Nanobody variants against a GNAT family N-acetyltransferase

Target, a GNAT family N-acetyltransferase (possibly one domain of it): MMEILQGNNKFYVGNEASPDAEITFQPSGDAIVIDHTYTDPKLRGQGIAKQLVERAVDYAREHNLKIVPLCPYARVVMERDPEMQSLIK

Starting nanobody (VHH): EVQLVESGGGLVKPGGSLRLSCAASGFTFSDRYMAWFRQAPGKEREFVSAIYDDGKTLYADSVKGRFTISRDNAKNSLYLQMNSLRAEDTAVYYCAAMLPGLLKFVIDGGAVWGQGTLVTVSS

A model of the two together, with the target as the first chain:
């Protein structure tokens, strides 16, 4: 069951301390800096990495924040979608 | 072994300028995202600026217009030109690199942030 959960400055799947997938970010003024994504190889092909980026984007919208995507995967996902791209600082 | 070594910090009066440098080794520099972070005493580390491998740049609002990030791929070096310095810019400045793949942006799992370079803006 692939439920995305919220932690401290992150979204994750599985155990918060040792997640099967996660996206992490750090607050910085009016933005969040996405500095890490991880997906366990056993979850490959299920779209979880993209879903985590989407969840982080939803979080930024909910809080009127911009995003600094310093993780290459997050940058690619966000730049390909015009609505997400509008949140890049 | 991945190494990022910051230099160029010092004491400067408000309104002054400093240029920070970061010498990188142990990885292919030209295709990495690079960034500067800073940490003031008693505060959490915060984002300052980033430069992508394609040359696009991002800045925190607090430094935009005053700081300029740049890179010299031939020298494996990252720079931060800091102009119109204010007391609020006082911090230890850290260089960071994004490692390959979906790995964490900060230095790889076996490395810790270095000592950084201290910038003090004071009368």
């Amino acid at each position: 069951m692939m439920e995305i959960l919220q932690g401290n400055n992150k979204f994750y799947v599985g155990n918060e301390a040792s997640p099967d997938a996660e996206i992490t970010f750090q607050p910085s003024g009016d933005a969040i800096v996405i500095d890490h994504t991880y997906t366990d190889p056993k979850l490959r092909g299920q779209g979880i990495a993209k879903q985590l980026v989407e969840r982080a984007v939803d979080y930024a919208r909910e809080h009127n924040l911009k995003i600094v995507p310093l993780c290459p995967y997050a940058r690619v996902v966000m730049e390909r979608d015009p609505e997400m791209q509008s949140l890049i600082k | 072994e991945v190494q990022l070594v910051e230099s160029g910090g010092g004491l400067v009066k408000p309104g002054g300028s400093l240029r920070l440098s970061c010498a990188a080794s142990g990885f292919t520099f030209s295709d990495r995202y690079m960034a500067w972070f800073r940490q003031a005493p008693g505060k959490e580390r915060e984002f300052v600026s980033a430069i992508y491998d394609d040359g696009k740049t991002l800045y925190a609002d607090s430094v935009k217009g005053r700081f300029t990030i740049s890179r010299d791929n031939a020298k494996n070096s990252l720079y931060l030109q800091m102009n119109s310095l204010r007391a609020e810019d006082t911090a230890v400045y850290y260089c960071a690199a994004m490692l390959p793949g979906l790995l964490k942006f900060v230095i790889d799992g076996g490395a810790v942030w270095g000592q950084g370079t201290l910038v003090t803006v004071s009368s």

In the starting model, the binder's Y33 in CDR1 lay against target L70, P72 and R75, while CDR2 gathered around R75. CDR3 reached target D35, H36 and L70, and the framework met V68 and K89. Residues are numbered sequentially along each chain, not by an antibody scheme. All structures, and all judgments of how an edit affected binding, were computed rather than measured. Each mutant was built on the best design so far, called the reference, and compared with it. Edits always refer to the binder.

D53I replaced a CDR2 aspartate that formed a salt bridge with target R75. With D53I, the binder was predicted to hold the target far less avidly, and the edit was dropped. The complex could not be modelled reliably, but a hydrophobic side chain presumably made a poor substitute for an acid beside the arginine.

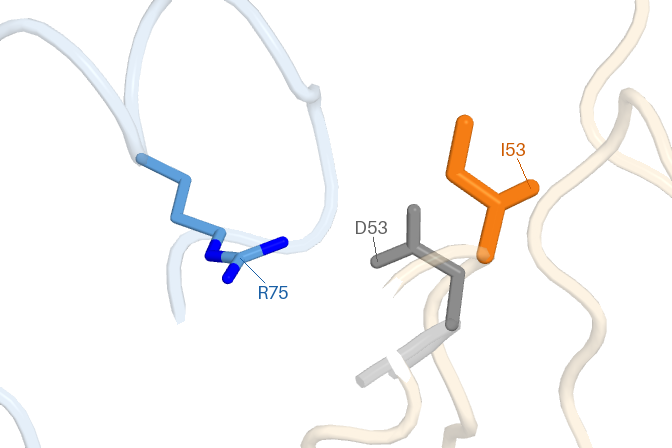
D53I beside target R75, with the old side chain gray, the new one orange and the target blue. In every panel, a dashed line is a polar contact in that particular model; the description keeps to bonds found in a majority of the models.

Y52D+G101M+K104N changed a tyrosine that rested against target R75 and hydrogen-bonded to the P69 backbone, a glycine that grazed P72, and a lysine lying against H36. In this variant, predicted recognition of the target was far poorer than in the reference. No dependable structure emerged. Loss of the aromatic ring may have mattered, but the edits could not be separated.

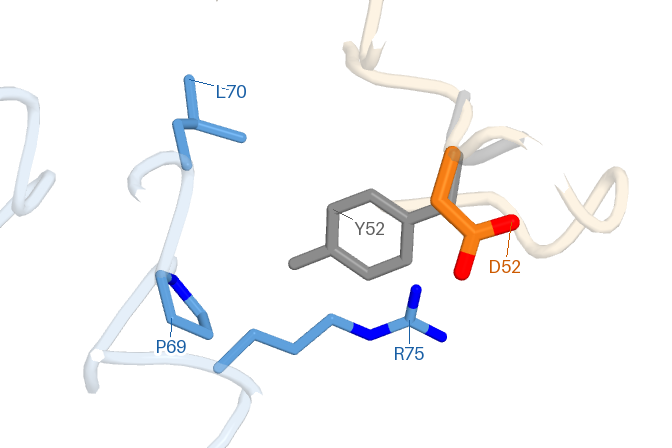
Y52D, laid onto the earlier design's pose, with target P69, L70 and R75.

Y33R+Y52N+Y59P replaced both tyrosines around target L70, P72 and R75, plus another that brushed K89. Modelled binding went down steeply, and the binder's placement became uncertain. An arginine near target R75 could be repelled, and a proline could disturb the binder's strand, though neither was tested alone.

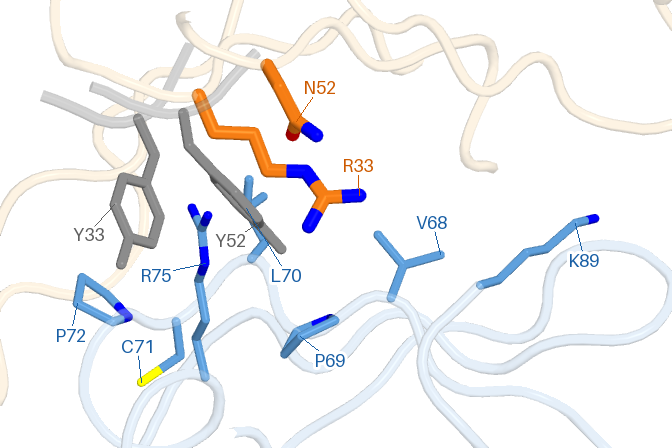
Y33R and Y52N with the target stretch from V68 to P72, plus R75 and K89.

L102S changed a CDR3 leucine in marginal contact with target H36. The edit had a roughly neutral influence on predicted binding and was not kept. Serine found no stable partner, the binder shifted, and its F105 left target D35 and L70. The leucine apparently contributed little.

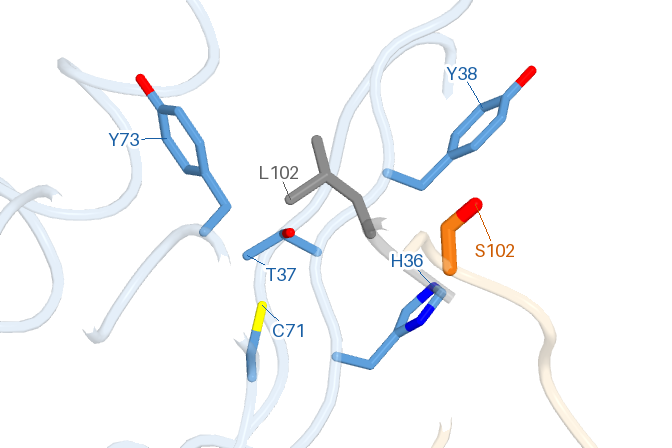
L102S with target H36, T37, Y38, C71 and Y73.

M98L altered a CDR3 methionine that sat against target L70. Given this edit, computed binding dropped sharply. Leucine touched target L70, C71 and P72, but the binder moved, and its F105 traded D35 and L70 for R44. Touching more residues did not help, perhaps because a branched side chain fitted this spot less easily than flexible methionine.

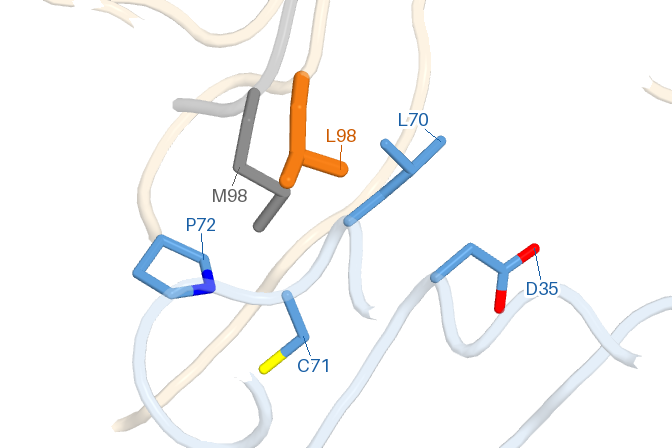
M98L with target D35, L70, C71 and P72.

Y33F+M98F+K104S edited the tyrosine over target L70, P72 and R75, the methionine on L70 and the lysine on H36. What the set did, in the prediction, was reduce binding. F33 kept the tyrosine's partners, F98 met target D35 and L70, and S104 had no lasting contact. The binder shifted and its F105 again lost its contacts. The missing hydroxyl, the bulkier ring at 98 or the lost lysine could each have been responsible.

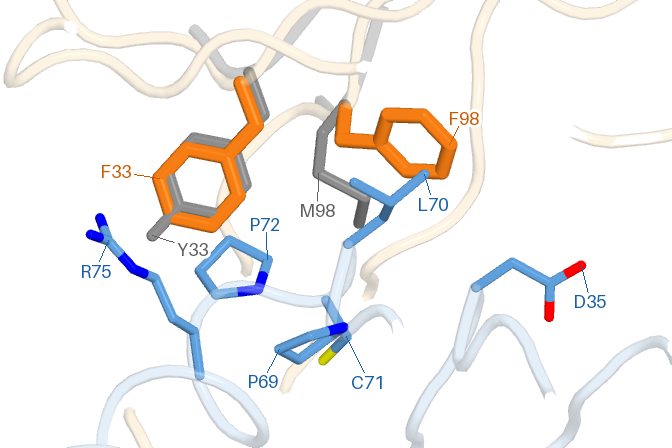
Y33F and M98F with target D35, P69, L70, C71, P72 and R75.

I107R replaced a CDR3 isoleucine that had no consistent contact with the target. With I107R, the binder was expected to bind more avidly, and this mutant became the reference. R107 hydrogen-bonded to the backbone of target P19, lay against Y38 and bonded to H36 through its own backbone. As the binder resettled, its L102 reached target P72 and its F105 moved from D35 and L70 to T39 and P41. A long side chain with a polar tip probably reached partners that isoleucine could not.

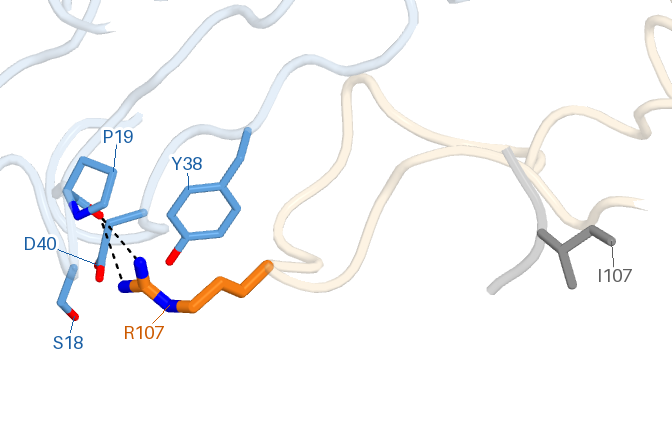
I107R, with the old binder laid onto the new pose, near target S18, P19, Y38 and D40.

K56R changed a CDR2 lysine that now formed a salt bridge with target E79. In the K56R variant, modelled recognition was far poorer than in the reference. Arginine kept the bridge but brought its charge close to target R75. The binder shifted, gaining a hydrogen bond from its Y33 to R75 and a contact with target Q26, but losing others at V33, I88 and P72. Repulsion between the arginines was a plausible cause.

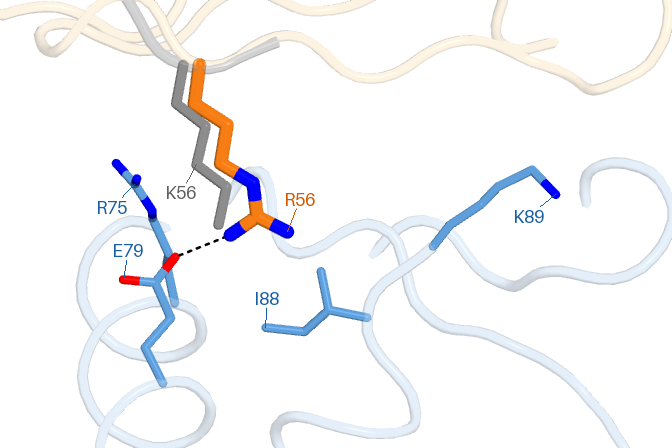
K56R with target R75, E79, I88 and K89.

L102S was tried on the I107R background, where the leucine leaned on target P72. Predicted binding stayed about level, and the reference was unchanged. Serine again had no regular partner, while the binder's K104 picked up target A49 and Y73, which may have offset the loss.

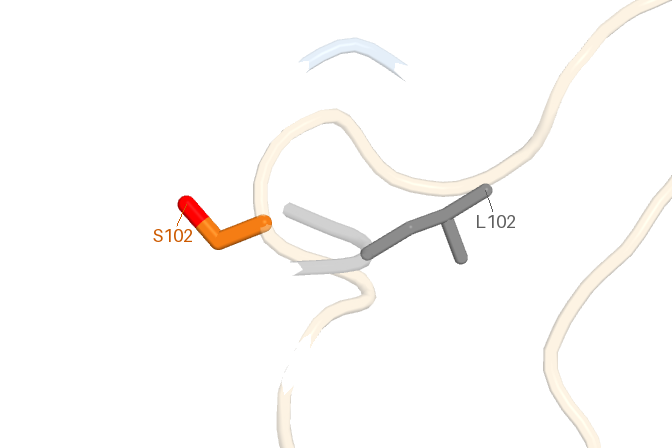
L102S, with the old binder laid onto the new pose and no target residue near enough to draw.

Y52E+D54W+M98L changed the tyrosine at target P69 and R75, an aspartate salt-bridged to R75, and the methionine on L70. Together these edits strongly disfavored binding in the prediction, leaving no trustworthy model of the complex. M98L had already fared badly alone, and disturbing the partners of R75 probably added to the harm.

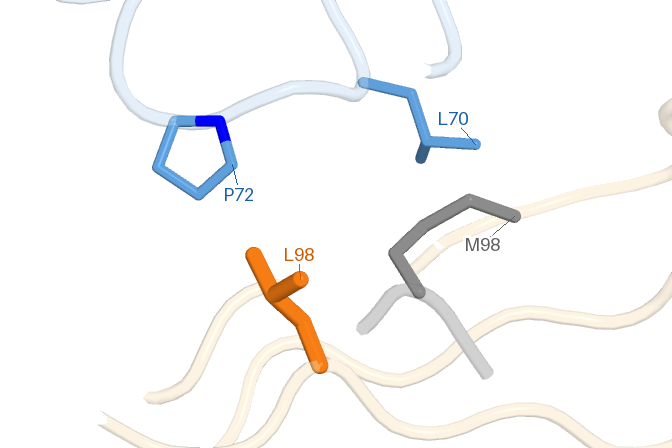
M98L with target L70 and P72.

A50L+Y52Q+D54Y replaced an alanine at the fringe of target L70, along with the same tyrosine and aspartate at R75. Given these edits, computed binding fell a long way. L50 pressed against target L70, but Q52 only skimmed R75 and E79, and Y54 held no steady contact. The binder moved, and its D61 lost the salt bridge to target K89. The extra hydrophobic contact seemingly could not make up for the losses around R75.

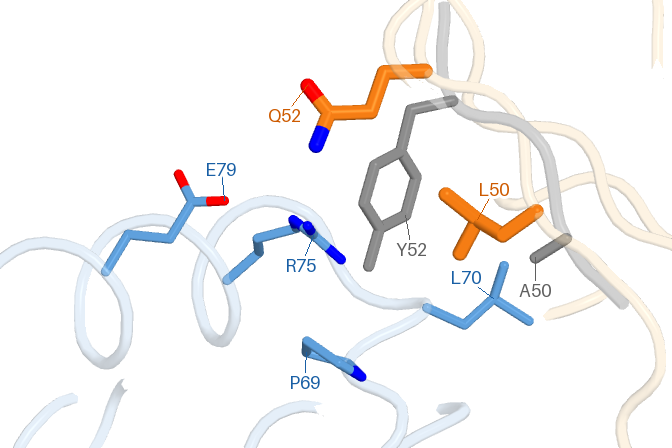
Y52Q and A50L with target P69, L70, R75 and E79.

L58V+L103Y+V106G edited a CDR2 leucine against target I88 and two CDR3 residues in light contact, L103 with target T37 and V106 with H36 and Y38. What the set did was boost predicted binding, and it was carried into the reference. V58 settled against target V68 and K89, Y103 brushed Y38 and R44, and G106 grazed H36. Among other changes, the binder's F47 gained target L70 and its K56 lost the bridge to E79. Smaller side chains may have allowed closer seating, but no single edit could be credited.

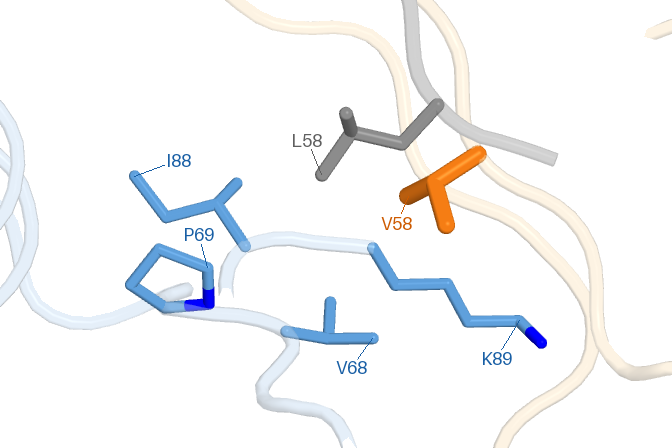
L58V with target V68, P69, I88 and K89.

K56I+L102G+R107K changed a lysine now near the like charge of target R75, a leucine against Y73 and an arginine now salt-bridged to E22. With these edits, the binder was predicted to bind more avidly, and the mutant became the reference. I56 touched R75 only lightly, G102 made backbone-to-backbone hydrogen bonds with target T37 and T39, and K107 bonded to S18 and P19 while lying along Y38. The binder's P100 gained a backbone bond to target Y73 and its Y103 reached A49, although its Y52 let go of P69. Relief of repulsion and a closer approach of CDR3 to the target strand were both likely contributors, though neither was isolated.

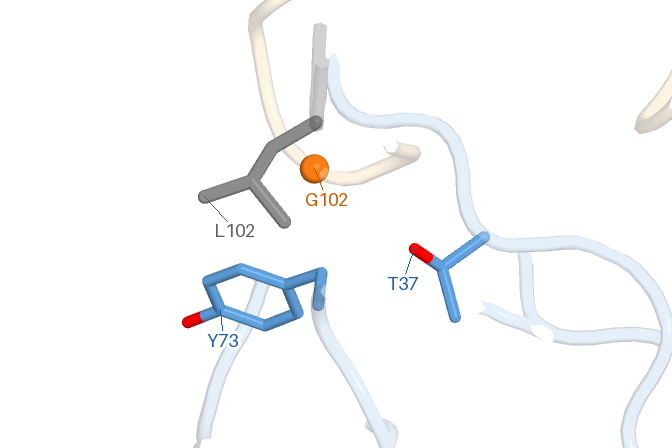
L102G with target T37 and Y73.

D54E lengthened the acid paired with target R75 by one methylene group. In the D54E variant, predicted recognition was far poorer than in the reference, and the binder could not be placed with confidence. Since the charge was unchanged, the result suggested that this salt bridge depended on aspartate's shorter reach.

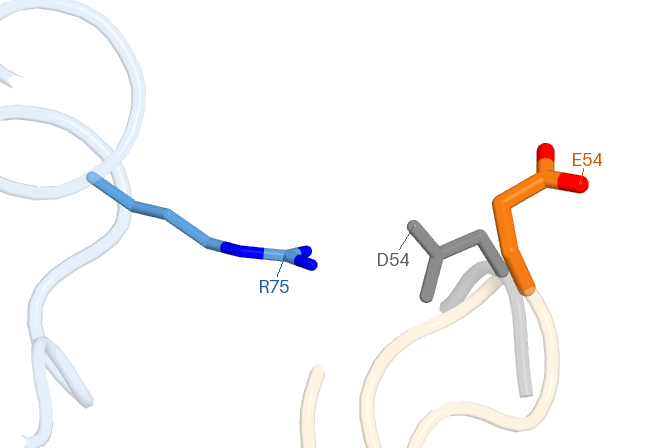
D54E, laid onto the earlier design's pose, with target R75.

L99I+G102Y+G110R changed a leucine grazing target P72, the glycine bonded to T37 and T39, and a glycine at the edge of D35 and H36. Modelled binding went down. Neither I99 nor Y102 kept a stable contact, R110 only brushed H36, and the shifted binder lost the bond from its P100 to target Y73. A large side chain at 102 may have kept the loop off the strand, though the other edits could have contributed.

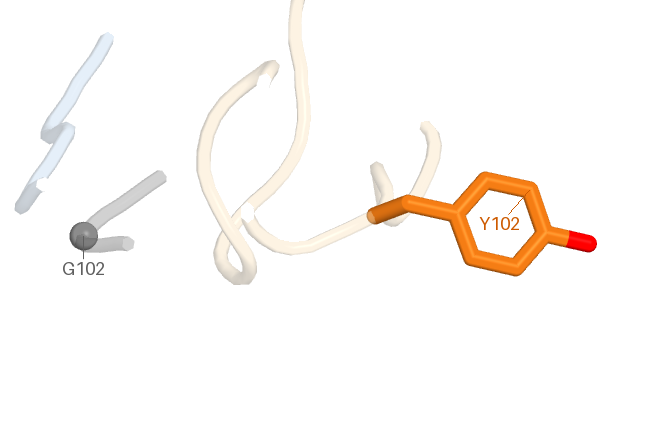
G102Y, with the old binder laid onto the new pose and no target residue near enough to draw.

Y52P+L99Y+G101Y replaced the tyrosine against target L70 and R75, the leucine near P72, and a glycine lightly touching T37, C71 and Y73. These edits strongly disfavored predicted binding, and no reliable arrangement was found. Proline may have distorted CDR2, and the new rings may have crowded CDR3.

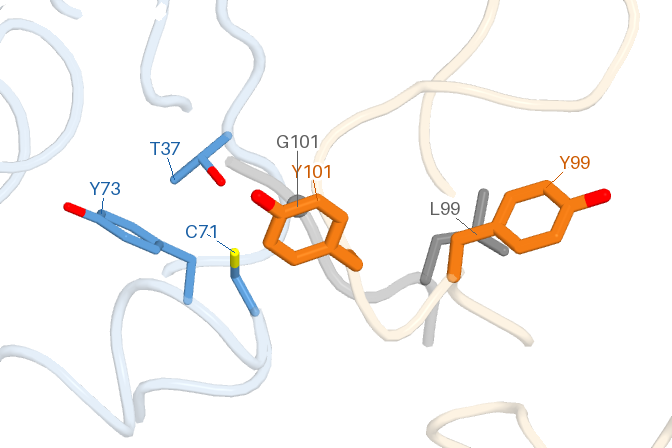
G101Y and L99Y with target T37, C71 and Y73.

The best design overall carried K56I+L58V+L102G+L103Y+V106G+I107K relative to the start. It was predicted to bind far better than the starting nanobody, and its interface was modelled with confidence.

Final nanobody: EVQLVESGGGLVKPGGSLRLSCAASGFTFSDRYMAWFRQAPGKEREFVSAIYDDGITVYADSVKGRFTISRDNAKNSLYLQMNSLRAEDTAVYYCAAMLPGGYKFGKDGGAVWGQGTLVTVSS

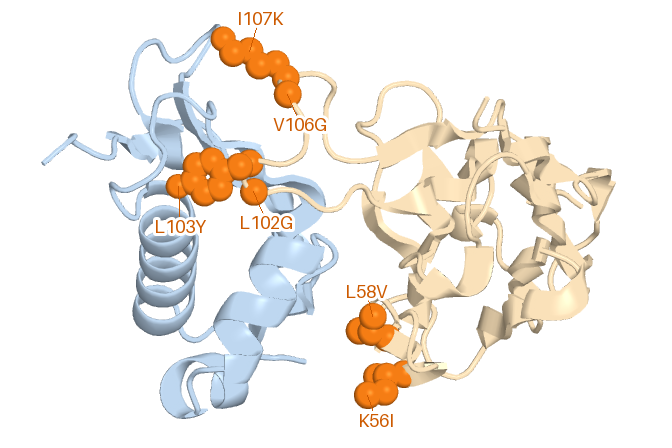
The whole final complex, with the target pale blue, the binder pale orange and side chains that differ from the start as orange spheres.

For this target, the predictions favored a binder that covered the hydrophobic patch at target V68, L70 and P72 with aromatic and aliphatic side chains, here Y33, F37, F47, Y52, V58 and M98. Around target R75, they favored aspartate at binder position 54 and, on the evidence of a combined mutant, an uncharged residue at 56. Binder D53 mattered in the starting design, though it was not among the final contacts, and binder D61 paired with target K89. In CDR3, the preferred design had glycine at 102, backbone hydrogen bonds to target H36, T37, T39 and Y73, and a tyrosine at 103 against T39, R44 and A49. A long basic side chain at binder position 107, reaching target P19 and Y38, had the clearest support, since arginine there helped on its own.

The predictions argued against arginine at binder position 56, isoleucine at 53 and even the conservative edits D54E and M98L. They also disfavored replacing Y52 or putting bulky residues in place of the glycines at 101 and 102, although those edits were only ever tested alongside others.